# Tuning a nanobody against an ArsR family regulator

The target is an ArsR family transcriptional regulator from the Erythrobacter/Porphyrobacter group: MSLAAAAAAQLLTIQRLEVLQLLADQPSGSANDAALCEALNAMSHVVSRDRMRELLFWLQAQGALHVLDLRMSSGMIVATLTERGHDIARGRSRIAGVAAIDGREA

The starting binder is a nanobody: QVQLVESGGGLVQAGGSLRLSCAVSGRIPDNLGTGWFRQAPGKEREFVATISRPNGATLYADSVKGRFTISRDTAKNMVFLQMNSLKIEDTALYYCAVVKVRLSADNKLSFKPLYWGQGTQVTVSS

Predicted structure:
Amino acid sequence: MSLAAAAAAQLLTIQRLEVLQLLADQPSGSANDAALCEALNAMSHVVSRDRMRELLFWLQAQGALHVLDLRMSSGMIVATLTERGHDIARGRSRIAGVAAIDGREA
Amino acid sequence: QVQLVESGGGLVQAGGSLRLSCAVSGRIPDNLGTGWFRQAPGKEREFVATISRPNGATLYADSVKGRFTISRDTAKNMVFLQMNSLKIEDTALYYCAVVKVRLSADNKLSFKPLYWGQGTQVTVSS
């Protein structure tokens, strides 16, 4: 694996964790892809809407969140944490492909 | 260890300008930003401005938009706050901070500070 490919893979694991943490900040555990994209971009992660949607579908496949796909009606996707997603966001559980929680963030 | 050292505070007349500097030492993860907060006497610390690390995207509190500009020198690991058209209500202790982006309950951006500097005093007189 090249150095560039290793760095990209690690960045992706960090972005996945950040999405879960952003969702956990919501009382409902829910946010739309535009809000999540705006938040990651504010954190210096240049993430397109398409890349955000890829992240969300990947996390759904891991059982960390559910996606409500409203692209045909309102042009957005709404993500909602599962209990597994809440556990990962809080550091009570781990999955491969999601970065470990820095203790200072809890 | 991350350390933050602010400088550039002082006394200035209303309508004047100051430029604050923040020297950042140590390694900051790419998912964290750098920002400025302030605390007026008898008030809680409040958000002022942030700048993202890779792409330089900025965000400002409504009370300072159009008057304050955050910038950075990535080679020197420095962050700056240019404060123009200063008002008496800008009087505060200004802190540099490393921040994590959060969403508030209404899906709006907020910033959680993780590391603080010691602060630099800005006093605006009439």

The site centers on a target helix carrying Ala35, Leu36, Glu38, Ala39, Ala42 and Met43, followed by a loop with Ser44 and His45. Leu22, Asp25, Gln26, Ala31 and Asn32 lie nearby. Numbering runs sequentially along each chain, without an antibody scheme.

Every structure and effect here comes from a prediction model, and no binding was measured. Each mutant is compared with the parent sequence, meaning the best design up to that point.

## CDR2 and CDR1 near the helix end

The first mutant is A57Y, in CDR2, where the binder's Ala57 only grazes target Asn41. It is predicted to strengthen binding greatly and becomes the parent sequence. Tyr57 hydrogen bonds to target Glu38 and rests on Ala42, plausibly bridging a gap that alanine cannot. The pose also shifts, bringing binder Leu103 against target Leu36 and binder Asn107 to the target's Asn32 backbone, so the gain may not all be local.

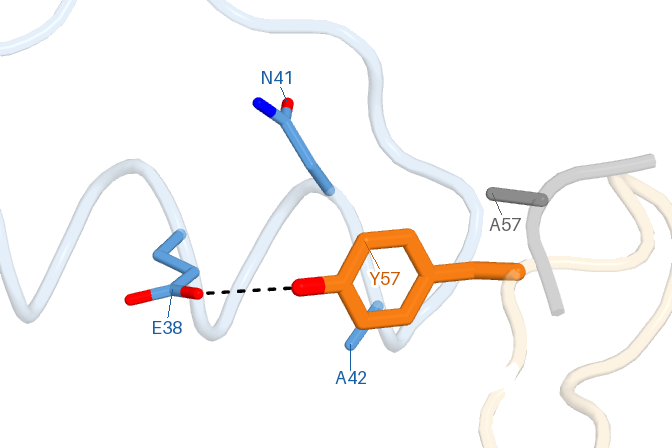
A57Y beside Glu38, Asn41 and Ala42, with the old side chain gray, the new one orange and target residues blue. These views use one predicted model apiece and draw its polar contacts as dashes; only those that persist from model to model count as bonds in the text.

In CDR1, D30Y replaces an aspartate that brushes target Met43 and Ser44. Predicted binding is essentially unchanged, and Asp30 stays. The tyrosine lies against target His45, but that contact appears to add little.

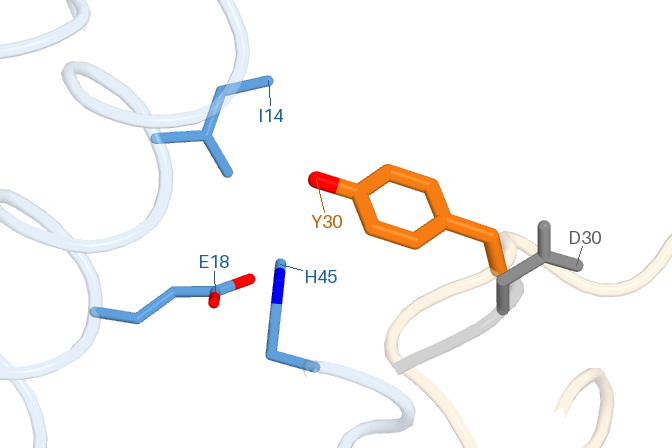
D30Y with target Ile14, Glu18 and His45.

Y57K exchanges the tyrosine touching target Glu38 and Ala42 for lysine. The calculation disfavors it. Despite its opposite charge, Lys57 hardly reaches Glu38, and the CDR3 contacts with target Leu36 and Asn32 disappear. In this parent sequence, the ring may help hold the pose.

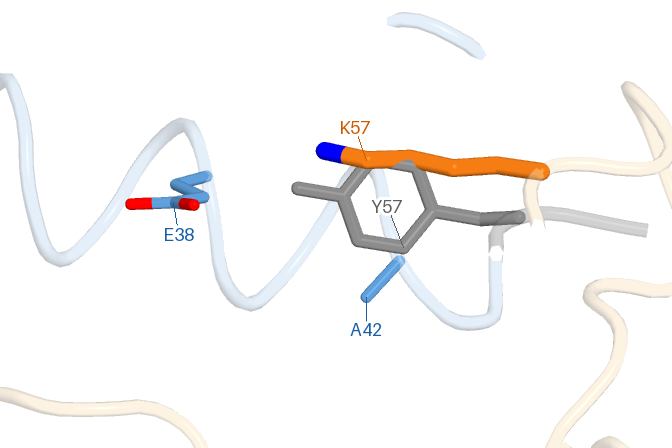
Y57K with target Glu38 and Ala42.

## CDR3 on the helix face

The binder's Val101 sits against target Ala39, Ala42 and Met43, and V101F enlarges it. The result is a large predicted loss. Phe101 keeps only Met43, and binder contacts with target Ser44, Leu36 and Asn32 also go. The ring is probably too bulky for such a close fit.

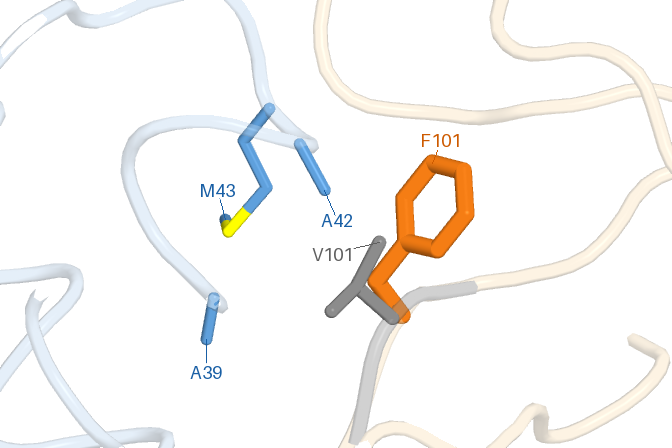
V101F with target Ala39, Ala42 and Met43.

L103A shortens the binder leucine that covers target Ala35, Leu36 and Ala39. This is predicted to weaken binding sharply. The model no longer places the nanobody with confidence, suggesting that the leucine serves as a hydrophobic anchor.

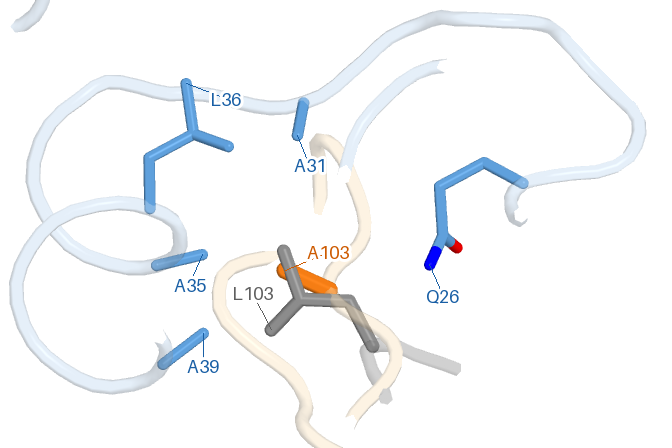
L103A with target Gln26, Ala31, Ala35, Leu36 and Ala39.

## CDR1 and the polar rim

G33P alters a CDR1 glycine that makes no consistent contact with the target. The calculation favors it, and it joins the parent sequence. Pro33 only skims target Ala42, but binder Asp30 gains a backbone hydrogen bond to target Ser44, and binder Ser52 settles against that serine. Proline restricts the backbone, so it may steady the loop for its neighbors.

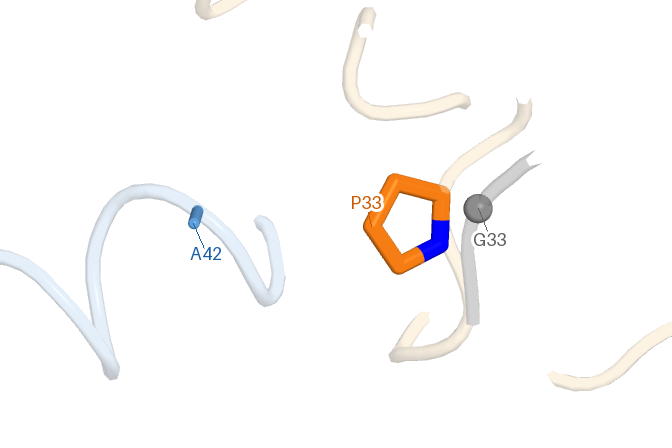
G33P with target Ala42.

R102K+L103F changes both the CDR3 arginine that forms a salt bridge with target Asp25 and the leucine on Ala35, Leu36 and Ala39. Together they give a large predicted loss. Lys102 scarcely meets Asp25, while Phe103 spreads onto target Leu22, Gln26 and Ala31. Hydrogen bonds from binder Ser104 to target Gln26 and binder Asn107 to target Asn32 vanish, though Asn107 finds Gln26. The ring may displace the loop, but neither mutation can be blamed individually.

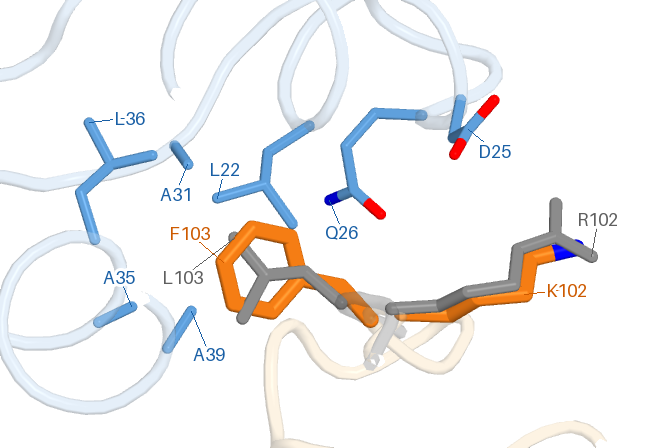
R102K+L103F with target Leu22, Asp25, Gln26, Ala31, Ala35, Leu36 and Ala39.

P33V swaps the proline lightly touching target Ala42 for valine. Binding is predicted to weaken. Val33 makes only glancing contact with target Ala42 and Met43. CDR2 gains hydrogen bonds to target Ser44, but CDR1 loses its own to Ser44 and Glu18, consistent with proline shaping that loop.

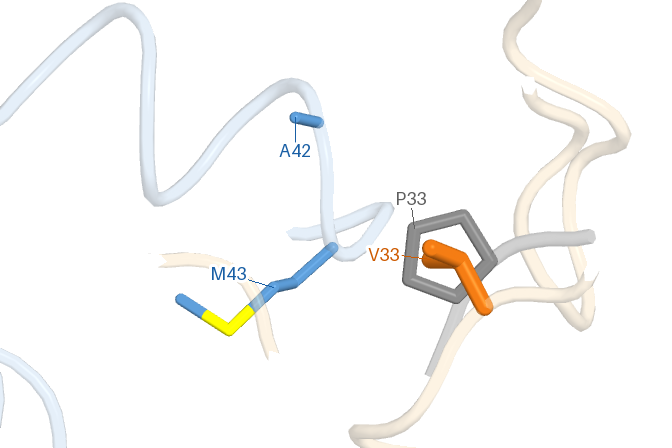
P33V with target Ala42 and Met43.

Next comes D30E+N107F. Binder Asp30 has a backbone hydrogen bond to target Ser44, while binder Asn107 bonds to the target's Asn32 backbone and leans on Asn32 and Ala35. The pair is strongly disfavored by the calculation. Glu30 preserves its bond, but Phe107 moves to target Gln26 and Ala31, and binder Leu103 leaves target Leu36. Losing the polar link at 107 is a plausible cause, although neither mutation is tested alone.

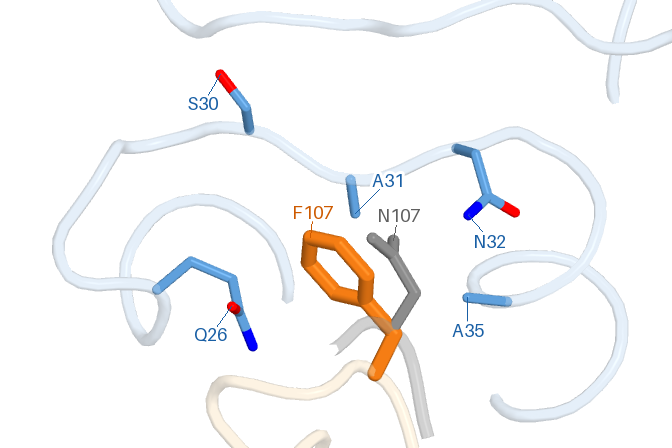
N107F with target Gln26, Ser30, Ala31, Asn32 and Ala35.

## CDR3 around Ala35 and Ala39

L109I reshapes the binder leucine lying on target Glu38 and Ala39. The prediction hardly moves, so leucine remains. Isoleucine touches the same residues, suggesting that either shape fits.

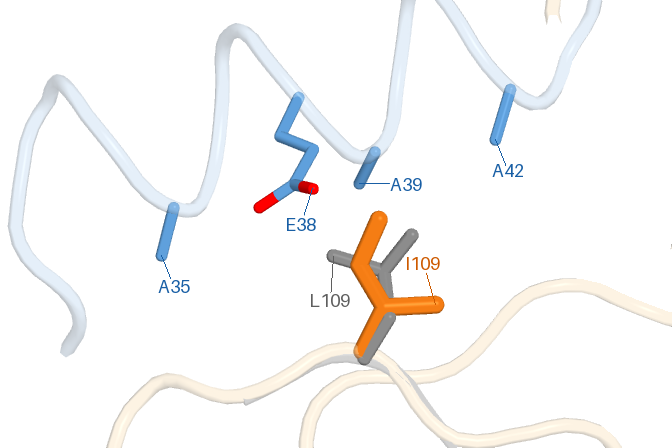
L109I with target Ala35, Glu38, Ala39 and Ala42.

L109E puts an acid in place of that same leucine on target Glu38 and Ala39. A steep predicted loss follows. Glu109 gives up Ala39 and sits close to the negative charge of Glu38, so repulsion and lost hydrophobic contact probably both contribute.

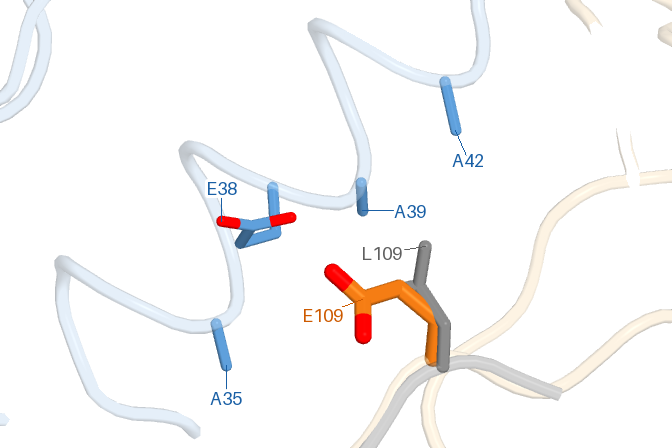
L109E with target Ala35, Glu38, Ala39 and Ala42.

With L103E, glutamate replaces the binder leucine over target Ala35, Leu36 and Ala39. It is predicted to weaken binding severely. No reliable pose emerges, likely because a charge is costly to bury on this nonpolar patch.

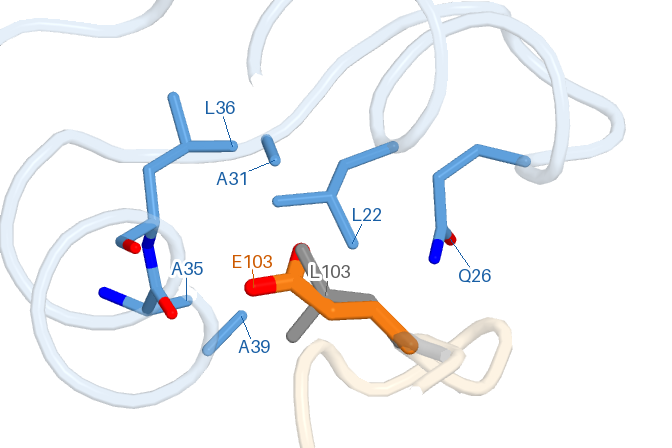
L103E with target Leu22, Gln26, Ala31, Ala35, Leu36 and Ala39.

N107D changes the binder asparagine that touches target Asn32 and Ala35. The calculation is indifferent, and Asn107 is kept. Aspartate retains the bond to the target's Asn32 backbone and adds others to Gln26 and Asn32. Either small polar residue seems adequate, and the extra bonds bring no evident benefit.

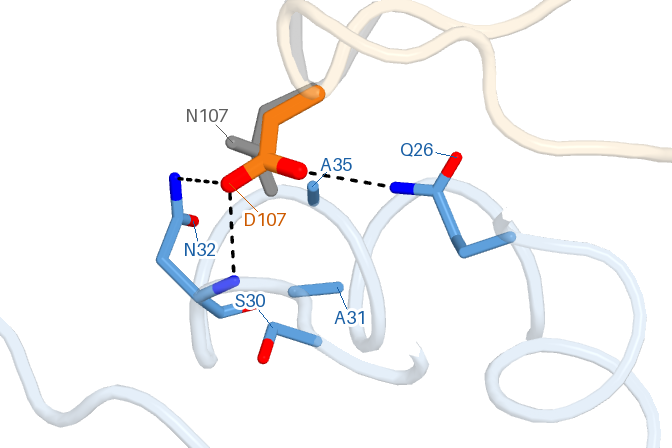
N107D with target Gln26, Ser30, Ala31, Asn32 and Ala35.

L103I moves the branch point of the binder side chain covering target Ala35, Leu36 and Ala39. This yields a predicted gain and enters the parent sequence. Ile103 keeps those partners and adds target Leu22 and Ala31, apparently filling the patch better without a ring's bulk. Binder Arg102 loses its salt bridge to target Asp25, so that pairing seems dispensable.

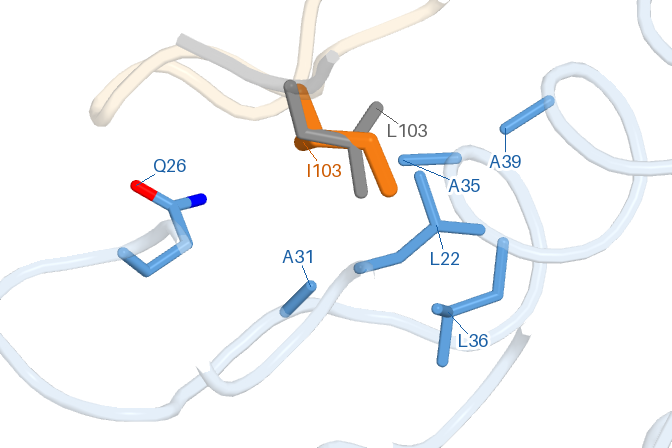
L103I with target Leu22, Gln26, Ala31, Ala35, Leu36 and Ala39.

## CDR2 from Glu38 to Ser44

S52N+P54V alters binder Ser52, now resting on target Ala42, and binder Pro54, which grazes target Ser44. The pair is predicted to strengthen binding and is carried forward. Asn52 hydrogen bonds to the target's Ala42 backbone, both new residues contact Ser44, and binder Asn55 bonds to the target's Asn41 backbone. Binder Asp30 and Arg53 lose backbone bonds to Ser44. CDR2 may now fit the helix end better, though the credit cannot be divided.

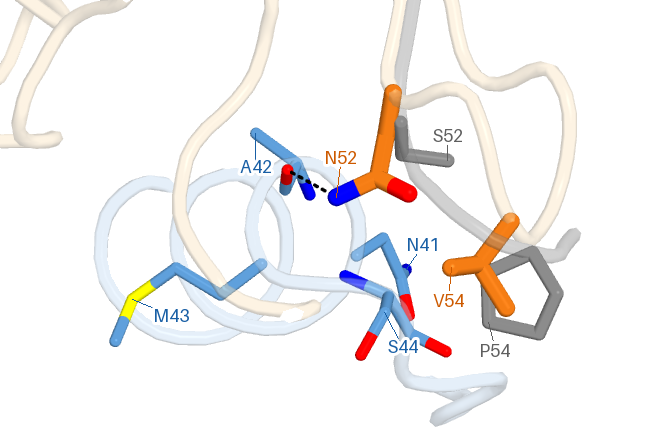
S52N+P54V with target Asn41, Ala42, Met43 and Ser44.

Y57K is tried in this parent sequence, where the tyrosine lies across target Glu38, Asn41 and Ala42. This time predicted binding is about level, and Tyr57 stays. Lys57 contacts only Asn41, again forming no salt bridge with Glu38. The intervening mutations may have made the pose less dependent on the ring.

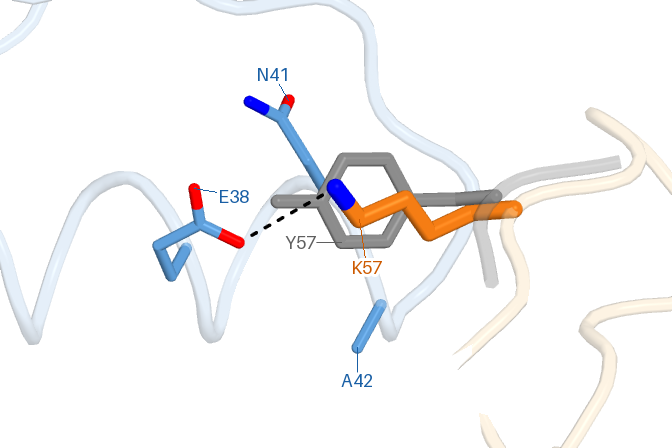
Y57K with target Glu38, Asn41 and Ala42.

## The whole interface

The best design carries G33P+S52N+P54V+A57Y+L103I: QVQLVESGGGLVQAGGSLRLSCAVSGRIPDNLPTGWFRQAPGKEREFVATINRVNGYTLYADSVKGRFTISRDTAKNMVFLQMNSLKIEDTALYYCAVVKVRISADNKLSFKPLYWGQGTQVTVSS

Its interface is modelled with confidence, and it shows a large predicted gain over the start.

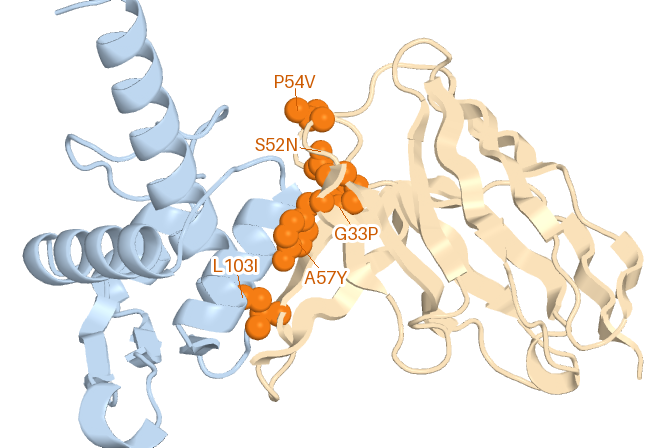
The final complex, with the target pale blue, the binder pale orange and side chains that differ from the start as orange spheres.

The predictions favor a hydrophobic CDR3 core of moderate size. Binder position 103 does best with isoleucine, covering target Leu22, Ala31, Ala35, Leu36 and Ala39. Valine suits 101, against Ala39, Ala42 and Met43, and leucine or isoleucine suits 109, against Glu38 and Ala39.

Around that core, they favor asparagine or aspartate at binder position 107 for the target's Asn32 backbone, proline at 33, and Asn52 together with Val54 at the helix end. Tyrosine at 57 gives a large early predicted gain, although lysine matches it in the final setting.

The calculation argues against phenylalanine at 101, alanine at 103, and glutamate at 103 or 109. Phenylalanine at 103 or 107 is also suspect, though each appears only alongside another mutation.